The surface covered by this nanobody combined a stretch of beta strand, the neighbouring loops and a helix face on a GIY-YIG domain-containing protein from Bacteroidota.

Target sequence: MRDICCYILWSDMLMKFYTGACQFSLKDRIEKHNNGFYRGQHFSKQANDWRLFLKIEAIDYSHTIRIEQKVKSMKSSINIRNLKKYPELVENLKDSTRN

Starting nanobody: QVQLVESGGGLVRPGGSLRLSCAASGSSISSYDMGWYRQAPGKQRELVARINRGGIPGYADSVKGRFTISRDNAKNAVYLQMNSLKPEDTAVYYCNAADILDVDDQYWGQGTQVTVSS

This is the structural model for those sequences.
């Protein structure tokens, strides 16, 4: 099953969010993050405990990228937590990035 | 759903060792990321160690080199070997099971007390 989405992960070890974009398997993508596939050599503090916080479905991969860029621009964990708390914010985000 | 029961806590002198066990029932842990957290009096609960479904461990900086997490899916159990224990390791230790596809889908044990004092 293809997952065309922007995804937000949480790590208890780092106490941080991570935002990415996916067009194939989200489960496989999260597992690759946790197995170190995407980490650089000097990211010794990167976690192996990423878990899905929020999945934001998009109409195509270009849309996922626009959503991802908008989410990354928020820069605040409060803003990210509000996306999960208030579904209308997610719908507004999806609509404003549709093109 | 998963039930988790911790054991192996106790009183130990500084420099000593303990091995914590977490027995799971209800479902296989093979589908879960597993972990140990701890909470000392007056402090927030903190992550100590986690081990993902593929067996890759991760540790808090404060315990690296002293603690080892392992999992045995055949026995449906998770372990924490704690060596070179220090007074600051004193806490209630909790086992955790979590699904990587939903941050809210997780299970906790009741905890086991570890006390390190001379």
């Amino acid at each position: 099953m293809r997952d065309i989405c922007c995804y937000i992960l949480w790590s208890d070890m780092l106490m941080k969010f991570y935002t990415g974009a996916c067009q194939f398997s989200l489960k496989d993508r999260i597992e690759k993050h946790n197995n170190g596939f995407y980490r650089g050599q000097h990211f010794s503090k990167q976690a192996n405990d990423w878990r899905l916080f929020l999945k934001i479905e998009a109409i195509d991969y270009s849309h996922t990228i626009r959503i991802e860029q908008k989410v990354k621009s928020m820069k605040s964990s409060i803003n990210i937590r509000n996306l999960k708390k208030y579904p209308e914010l997610v719908e507004n985000l999806k609509d404003s990035t549709r093109n | 759903q998963v039930q988790l029961v911790e054991s192996g806590g106790g009183l130990v002198r500084p420099g000593g060792s303990l091995r914590l066990s977490c027995a799971a029932s209800g479902s296989s842990i093979s589908s879960y990321d597993m972990g140990w957290y701890r909470q000392a009096p007056g402090k927030q609960r903190e992550l100590v160690a986690r081990i993902n479904r593929g067996g890759i461990p991760g540790y808090a900086d404060s315990v690296k080199g002293r603690f080892t997490i392992s999992r045995d899916n055949a026995k449906n159990a998770v372990y924490l070997q704690m060596n070179s224990l220090k007074p600051e390791d004193t806490a209630v230790y909790y086992c955790n099971a979590a699904d990587i596809l939903d941050v809210d889908d997780q299970y906790w044990g009741q905890g086991t007390q570890v006390t390190v004092s001379s």

All structures and binding outcomes here were computed, and none came from an assay. Numbering is sequential along each chain, not an antibody scheme. Each round made replacements in the template, meaning the best design up to that point.

## Round 1: D104Y

Introduced into the starting template, D104Y produced a large loss in predicted binding. Asp104 in CDR3 had formed a salt bridge with target Lys84, and with tyrosine the nanobody could not be placed reliably. The lost charge was a likely cause.

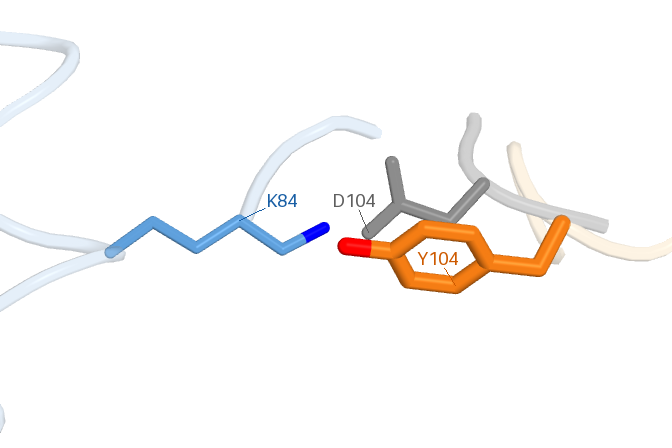
D104Y beside target Lys84, with the old side chain in gray, the new one in orange and target residues in blue. Each close-up shows one of several predicted models, with close polar atoms joined by dashes; the description keeps to bonds found in a majority of the models.

## Round 2: N52Y/I56K

N52Y/I56K appeared detrimental to modelled binding. In CDR2, Asn52 had hydrogen-bonded to target Asn35, while Ile56 rested against that residue and made a backbone hydrogen bond to target Asn48. The tyrosine only grazed this area, and the lysine found no stable partner. The nanobody also shifted, losing contacts that included the salt bridge from its Arg53 to target Glu31. Neither replacement could be blamed alone.

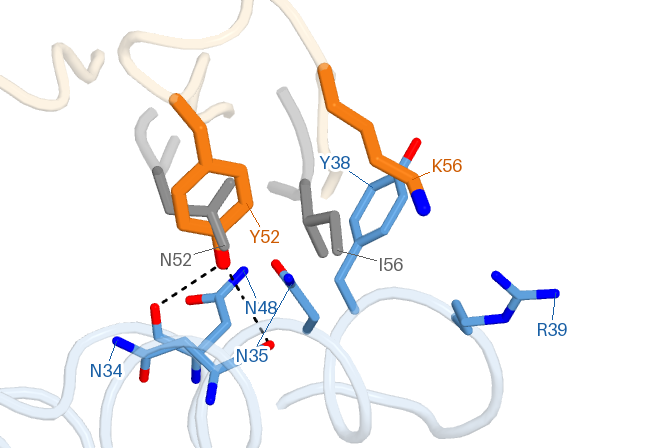
N52Y/I56K near target Asn34, Asn35 and Asn48.

## Round 3: A98S

The A98S variant's computed binding paralleled the template's. Ala98 in CDR3 lay against target Arg51, and serine kept that contact while adding a hydrogen bond. The bond may only have repaid the cost of taking a hydroxyl out of water. Alanine stayed.

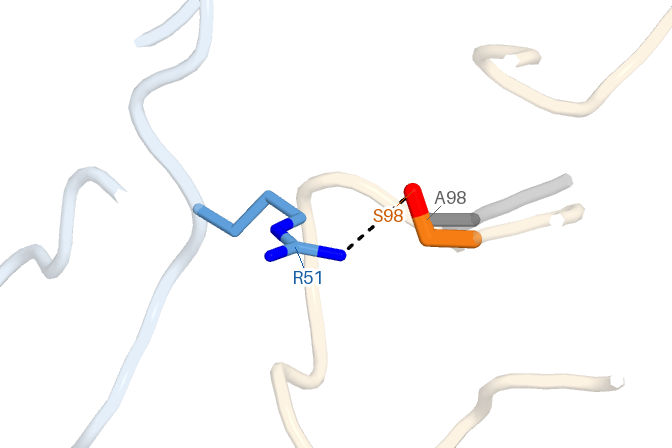
A98S beside target Arg51.

## Round 4: V103A

V103A was predicted to make the nanobody a far looser binder. Val103 in CDR3 had nestled against target Trp10, Arg51 and Phe53 and paired its backbone with that of target Leu52. Alanine left no dependable binding mode, suggesting that valine's branched, nonpolar bulk held the pairing in place.

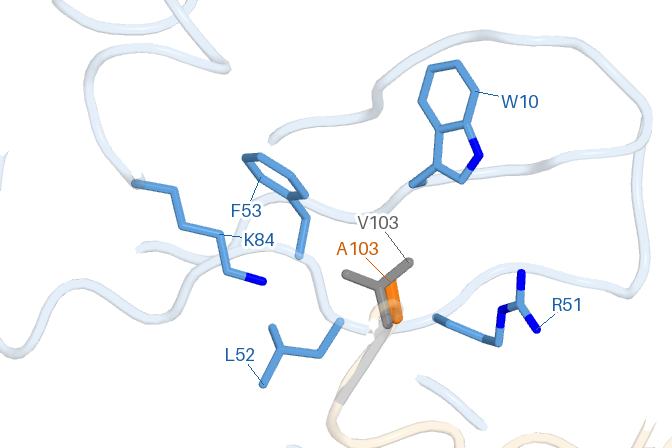
V103A among target Trp10, Arg51, Leu52 and Phe53.

## Round 5: D104V

Placed in the template, D104V caused a large drop in computed binding. Valine could not form the salt bridge to target Lys84, and no convincing complex emerged. Two very different uncharged side chains had now fared badly here, which pointed to a need for the carboxylate.

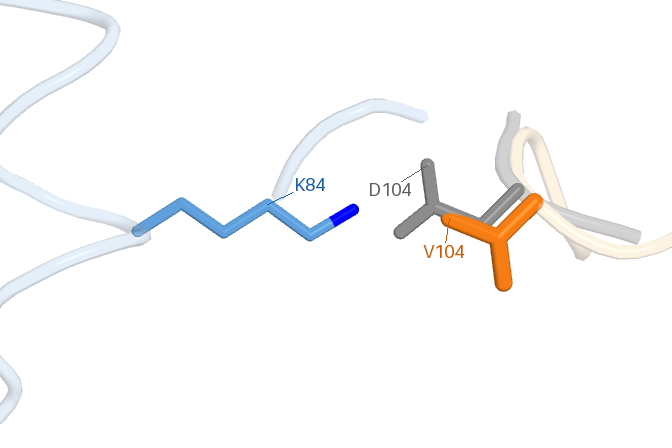
D104V beside target Lys84.

## Round 6: G58D

G58D looked severely detrimental to predicted binding. Gly58 in CDR2 had only brushed target Met13 and Asn48, yet aspartate left the nanobody's placement uncertain. Possibly there was no room for a side chain, or the backbone needed glycine's unusual freedom.

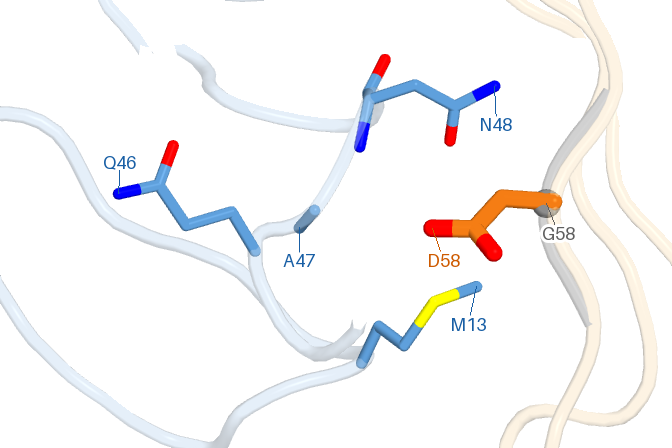
G58D laid onto the earlier design's pose, near target Met13, Gln46, Ala47 and Asn48.

## Round 7: V103G

The V103G variant fell far short of the template in modelled binding. Glycine offered no side chain to target Trp10, Arg51 and Phe53, and the complex could not be modelled with confidence. As with alanine, the backbone's ability to pair with target Leu52 seemed insufficient by itself.

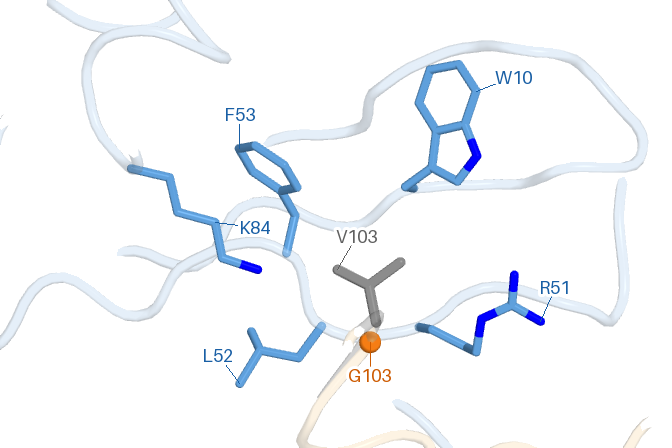
V103G among target Trp10, Arg51, Leu52 and Phe53.

## Round 8: Y59I

Y59I was expected to leave binding neither tighter nor looser, and was not kept. Both side chains at this CDR2 position skimmed target Met13. Binder Tyr37 and Val103 lost their packing against target Asp12 and Trp10, respectively, at no evident cost.

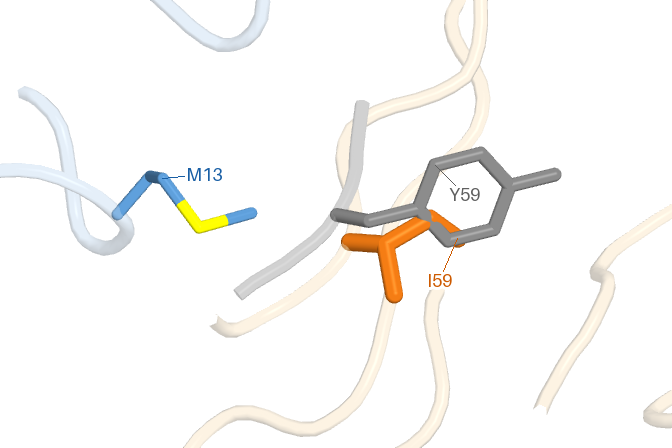
Y59I near target Met13.

## Round 9: G58A/Q106E

Together, G58A/Q106E produced a large loss in predicted binding. Gln106 in CDR3 had hydrogen-bonded to target Arg51, and although glutamate usually suits arginine, no reliable arrangement emerged. Losing binder Gly58 again was a plausible cause, but the two effects could not be separated.

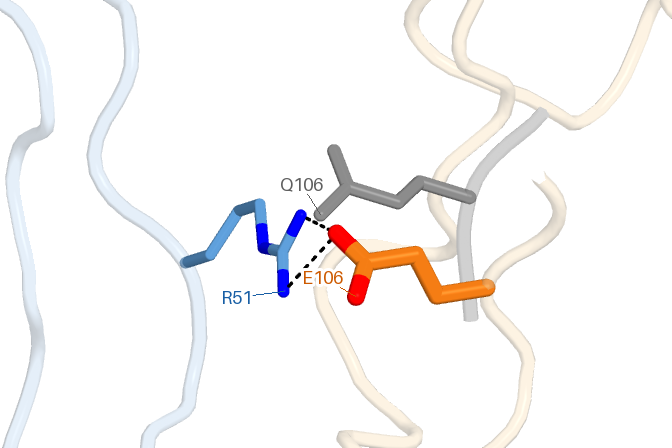
Q106E beside target Arg51.

## Round 10: D33Q

D33Q appeared beneficial to computed binding and gave a new template. Asp33 in CDR1 had scarcely reached target Asn34 and Asn48. Glutamine lay against target Asp49 and hydrogen-bonded to the backbone of target Trp50, while binder Val103 gained a backbone hydrogen bond to target Arg51. The longer, neutral amide probably helped by reaching the backbone without bringing negative charge near an aspartate.

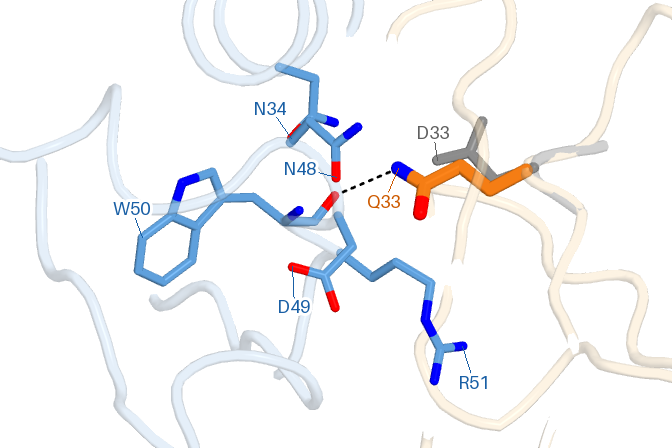
D33Q near target Asn34, Asn48, Asp49, Trp50 and Arg51.

## Round 11: Y59H

The Y59H variant roughly matched the new template in modelled binding. Histidine, like tyrosine, made only glancing contact with target Met13, so the smaller ring apparently had little to change. Tyrosine stayed.

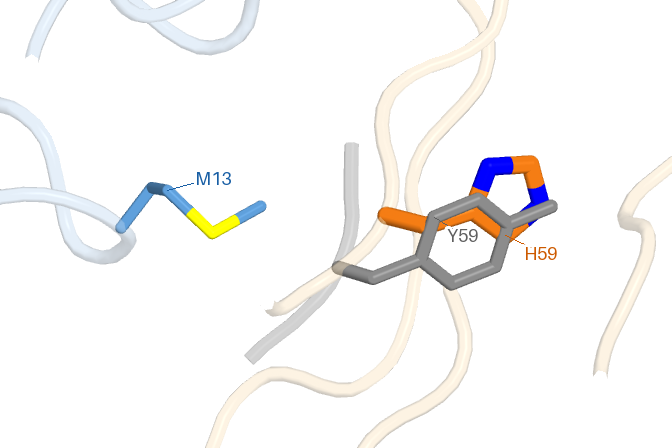
Y59H near target Met13.

## Round 12: I100W/D102W

I100W/D102W left predicted binding about as tight as before and was not adopted. In CDR3, Ile100 had leaned on target Ile30 and Glu31 and paired with the backbone of target Leu52. Trp100 covered target Lys27 and Glu31 instead, and the backbone pairing passed to binder Leu101. Where Asp102 had hardly engaged, Trp102 met target Leu52 and made a backbone hydrogen bond to target Arg51. Gains and losses may have cancelled.

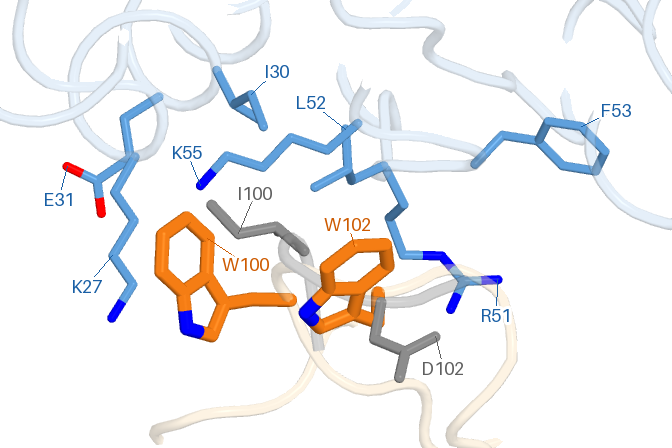
I100W/D102W near target Lys27, Ile30, Glu31, Arg51 and Leu52.

## Round 13: Q33S/I100Q

Introducing Q33S/I100Q into the template weakened computed binding. Serine lost Gln33's contacts with target Asp49 and Trp50, presumably being too short. Binder Gln100 kept the backbone bond to target Leu52 but lost the packing against target Ile30 and Glu31. Either replacement could have contributed.

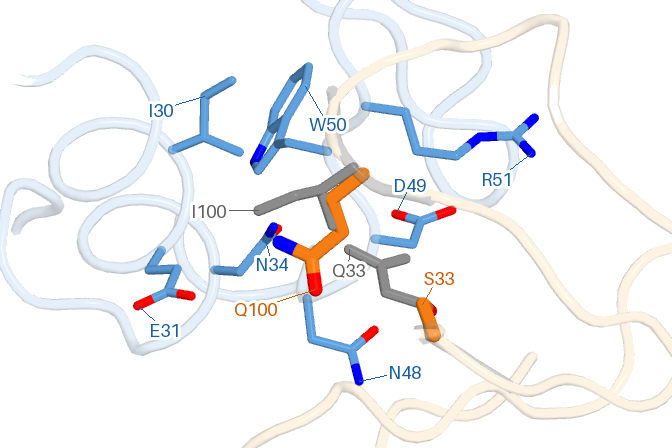
Q33S/I100Q near target Ile30, Glu31, Asp49 and Trp50.

## Round 14: P57L

P57L appeared inconsequential for modelled binding, so proline stayed. Pro57 in CDR2 had made a backbone hydrogen bond to target Asn48, which leucine merely grazed. Binder Asn52 gained a bond to that residue's backbone, perhaps compensating.

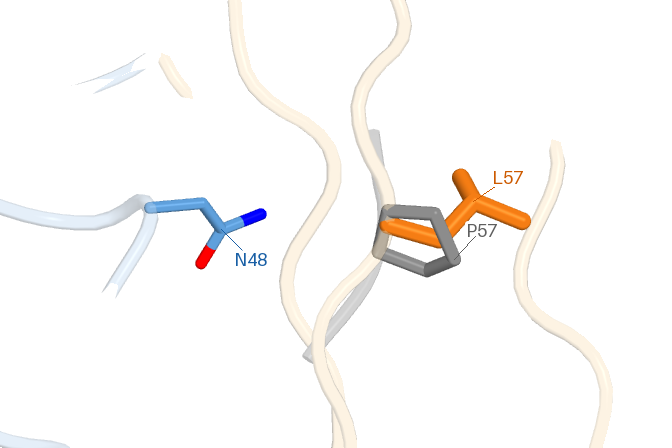
P57L beside target Asn48.

## Round 15: Y59W

The Y59W variant's predicted binding was level with the template's, and it was set aside. Even tryptophan came no further than tyrosine's light touch on target Met13. Three neutral results suggested that this position lay at the interface's margin.

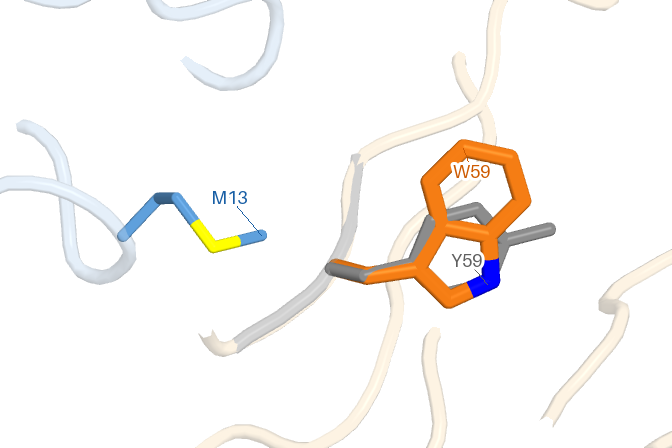
Y59W near target Met13.

## Round 16: I100P

I100P was predicted to make the nanobody a tighter binder and joined the template. Proline gave up isoleucine's packing against target Ile30 and Glu31 but kept the backbone bond to target Leu52, which its carbonyl could accept. Binder Gln33 gained contact with target Arg51, and binder Asn52 bonded to the backbone of target Asn48. The ring may have stiffened CDR3 in a suitable shape, outweighing the lost packing.

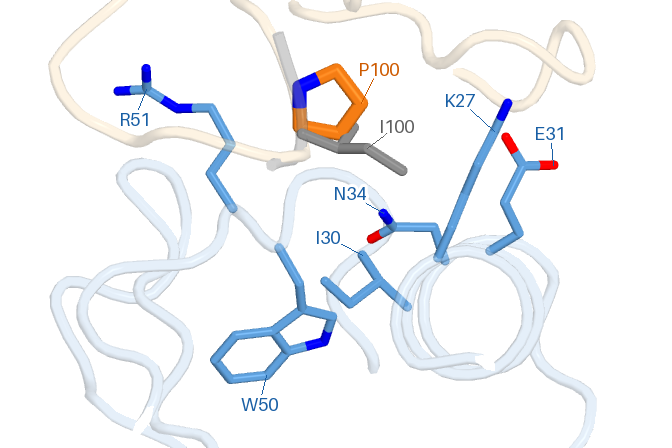
I100P near target Ile30, Glu31, Trp50 and Arg51.

## Round 17: P57S/D99S

Added to the template, P57S/D99S produced a gain in computed binding, and both were kept. Ser57 preserved proline's backbone hydrogen bond to target Asn48, while Ser99 in CDR3, like aspartate, only brushed target Arg51. The contacts did not explain the gain, and neither replacement was tried alone.

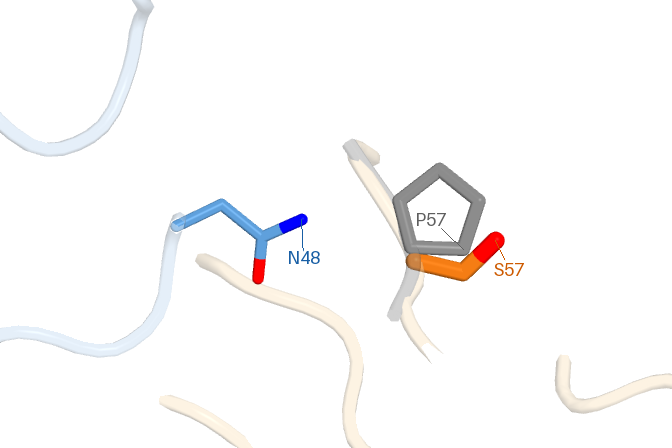
P57S beside target Asn48.

## The final design

The best design carried D33Q/P57S/D99S/I100P. Its predicted binding was far better than the starting nanobody's, and its interface was modelled with confidence.

Final nanobody: QVQLVESGGGLVRPGGSLRLSCAASGSSISSYQMGWYRQAPGKQRELVARINRGGISGYADSVKGRFTISRDNAKNAVYLQMNSLKPEDTAVYYCNAASPLDVDDQYWGQGTQVTVSS

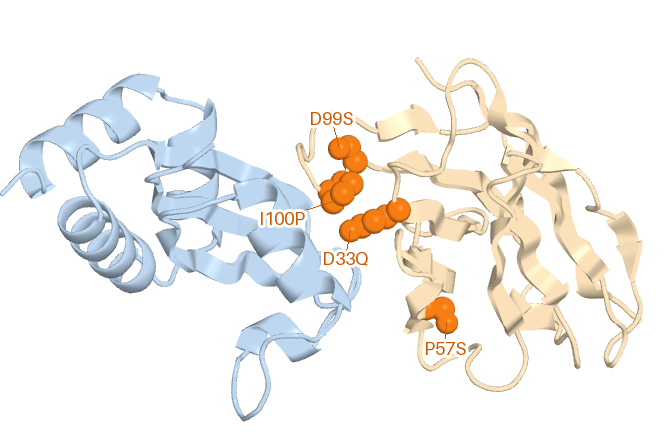
The final complex, with the target in pale blue, the binder in pale orange and side chains that differ from the start as orange spheres.

The predictions favored a binder whose CDR3 paired with the backbone of target Leu52, supported by a branched, nonpolar Val103 against target Arg51 and Phe53 and an acidic Asp104 facing target Lys84. They also favored proline at binder position 100 and a long, neutral glutamine at 33 to reach target Asp49 and Trp50. In CDR2, the preferred design kept Asn52 and Ile56 against the target's asparagines and Arg53 opposite target Glu31. Serines at binder positions 57 and 99 were favored as a pair, while position 59 tolerated every replacement tried.

The changes to avoid, by these predictions, were shrinking Val103, removing the charge of Asp104, combining a bulky ring at 52 with lysine at 56, and probably giving Gly58 any side chain.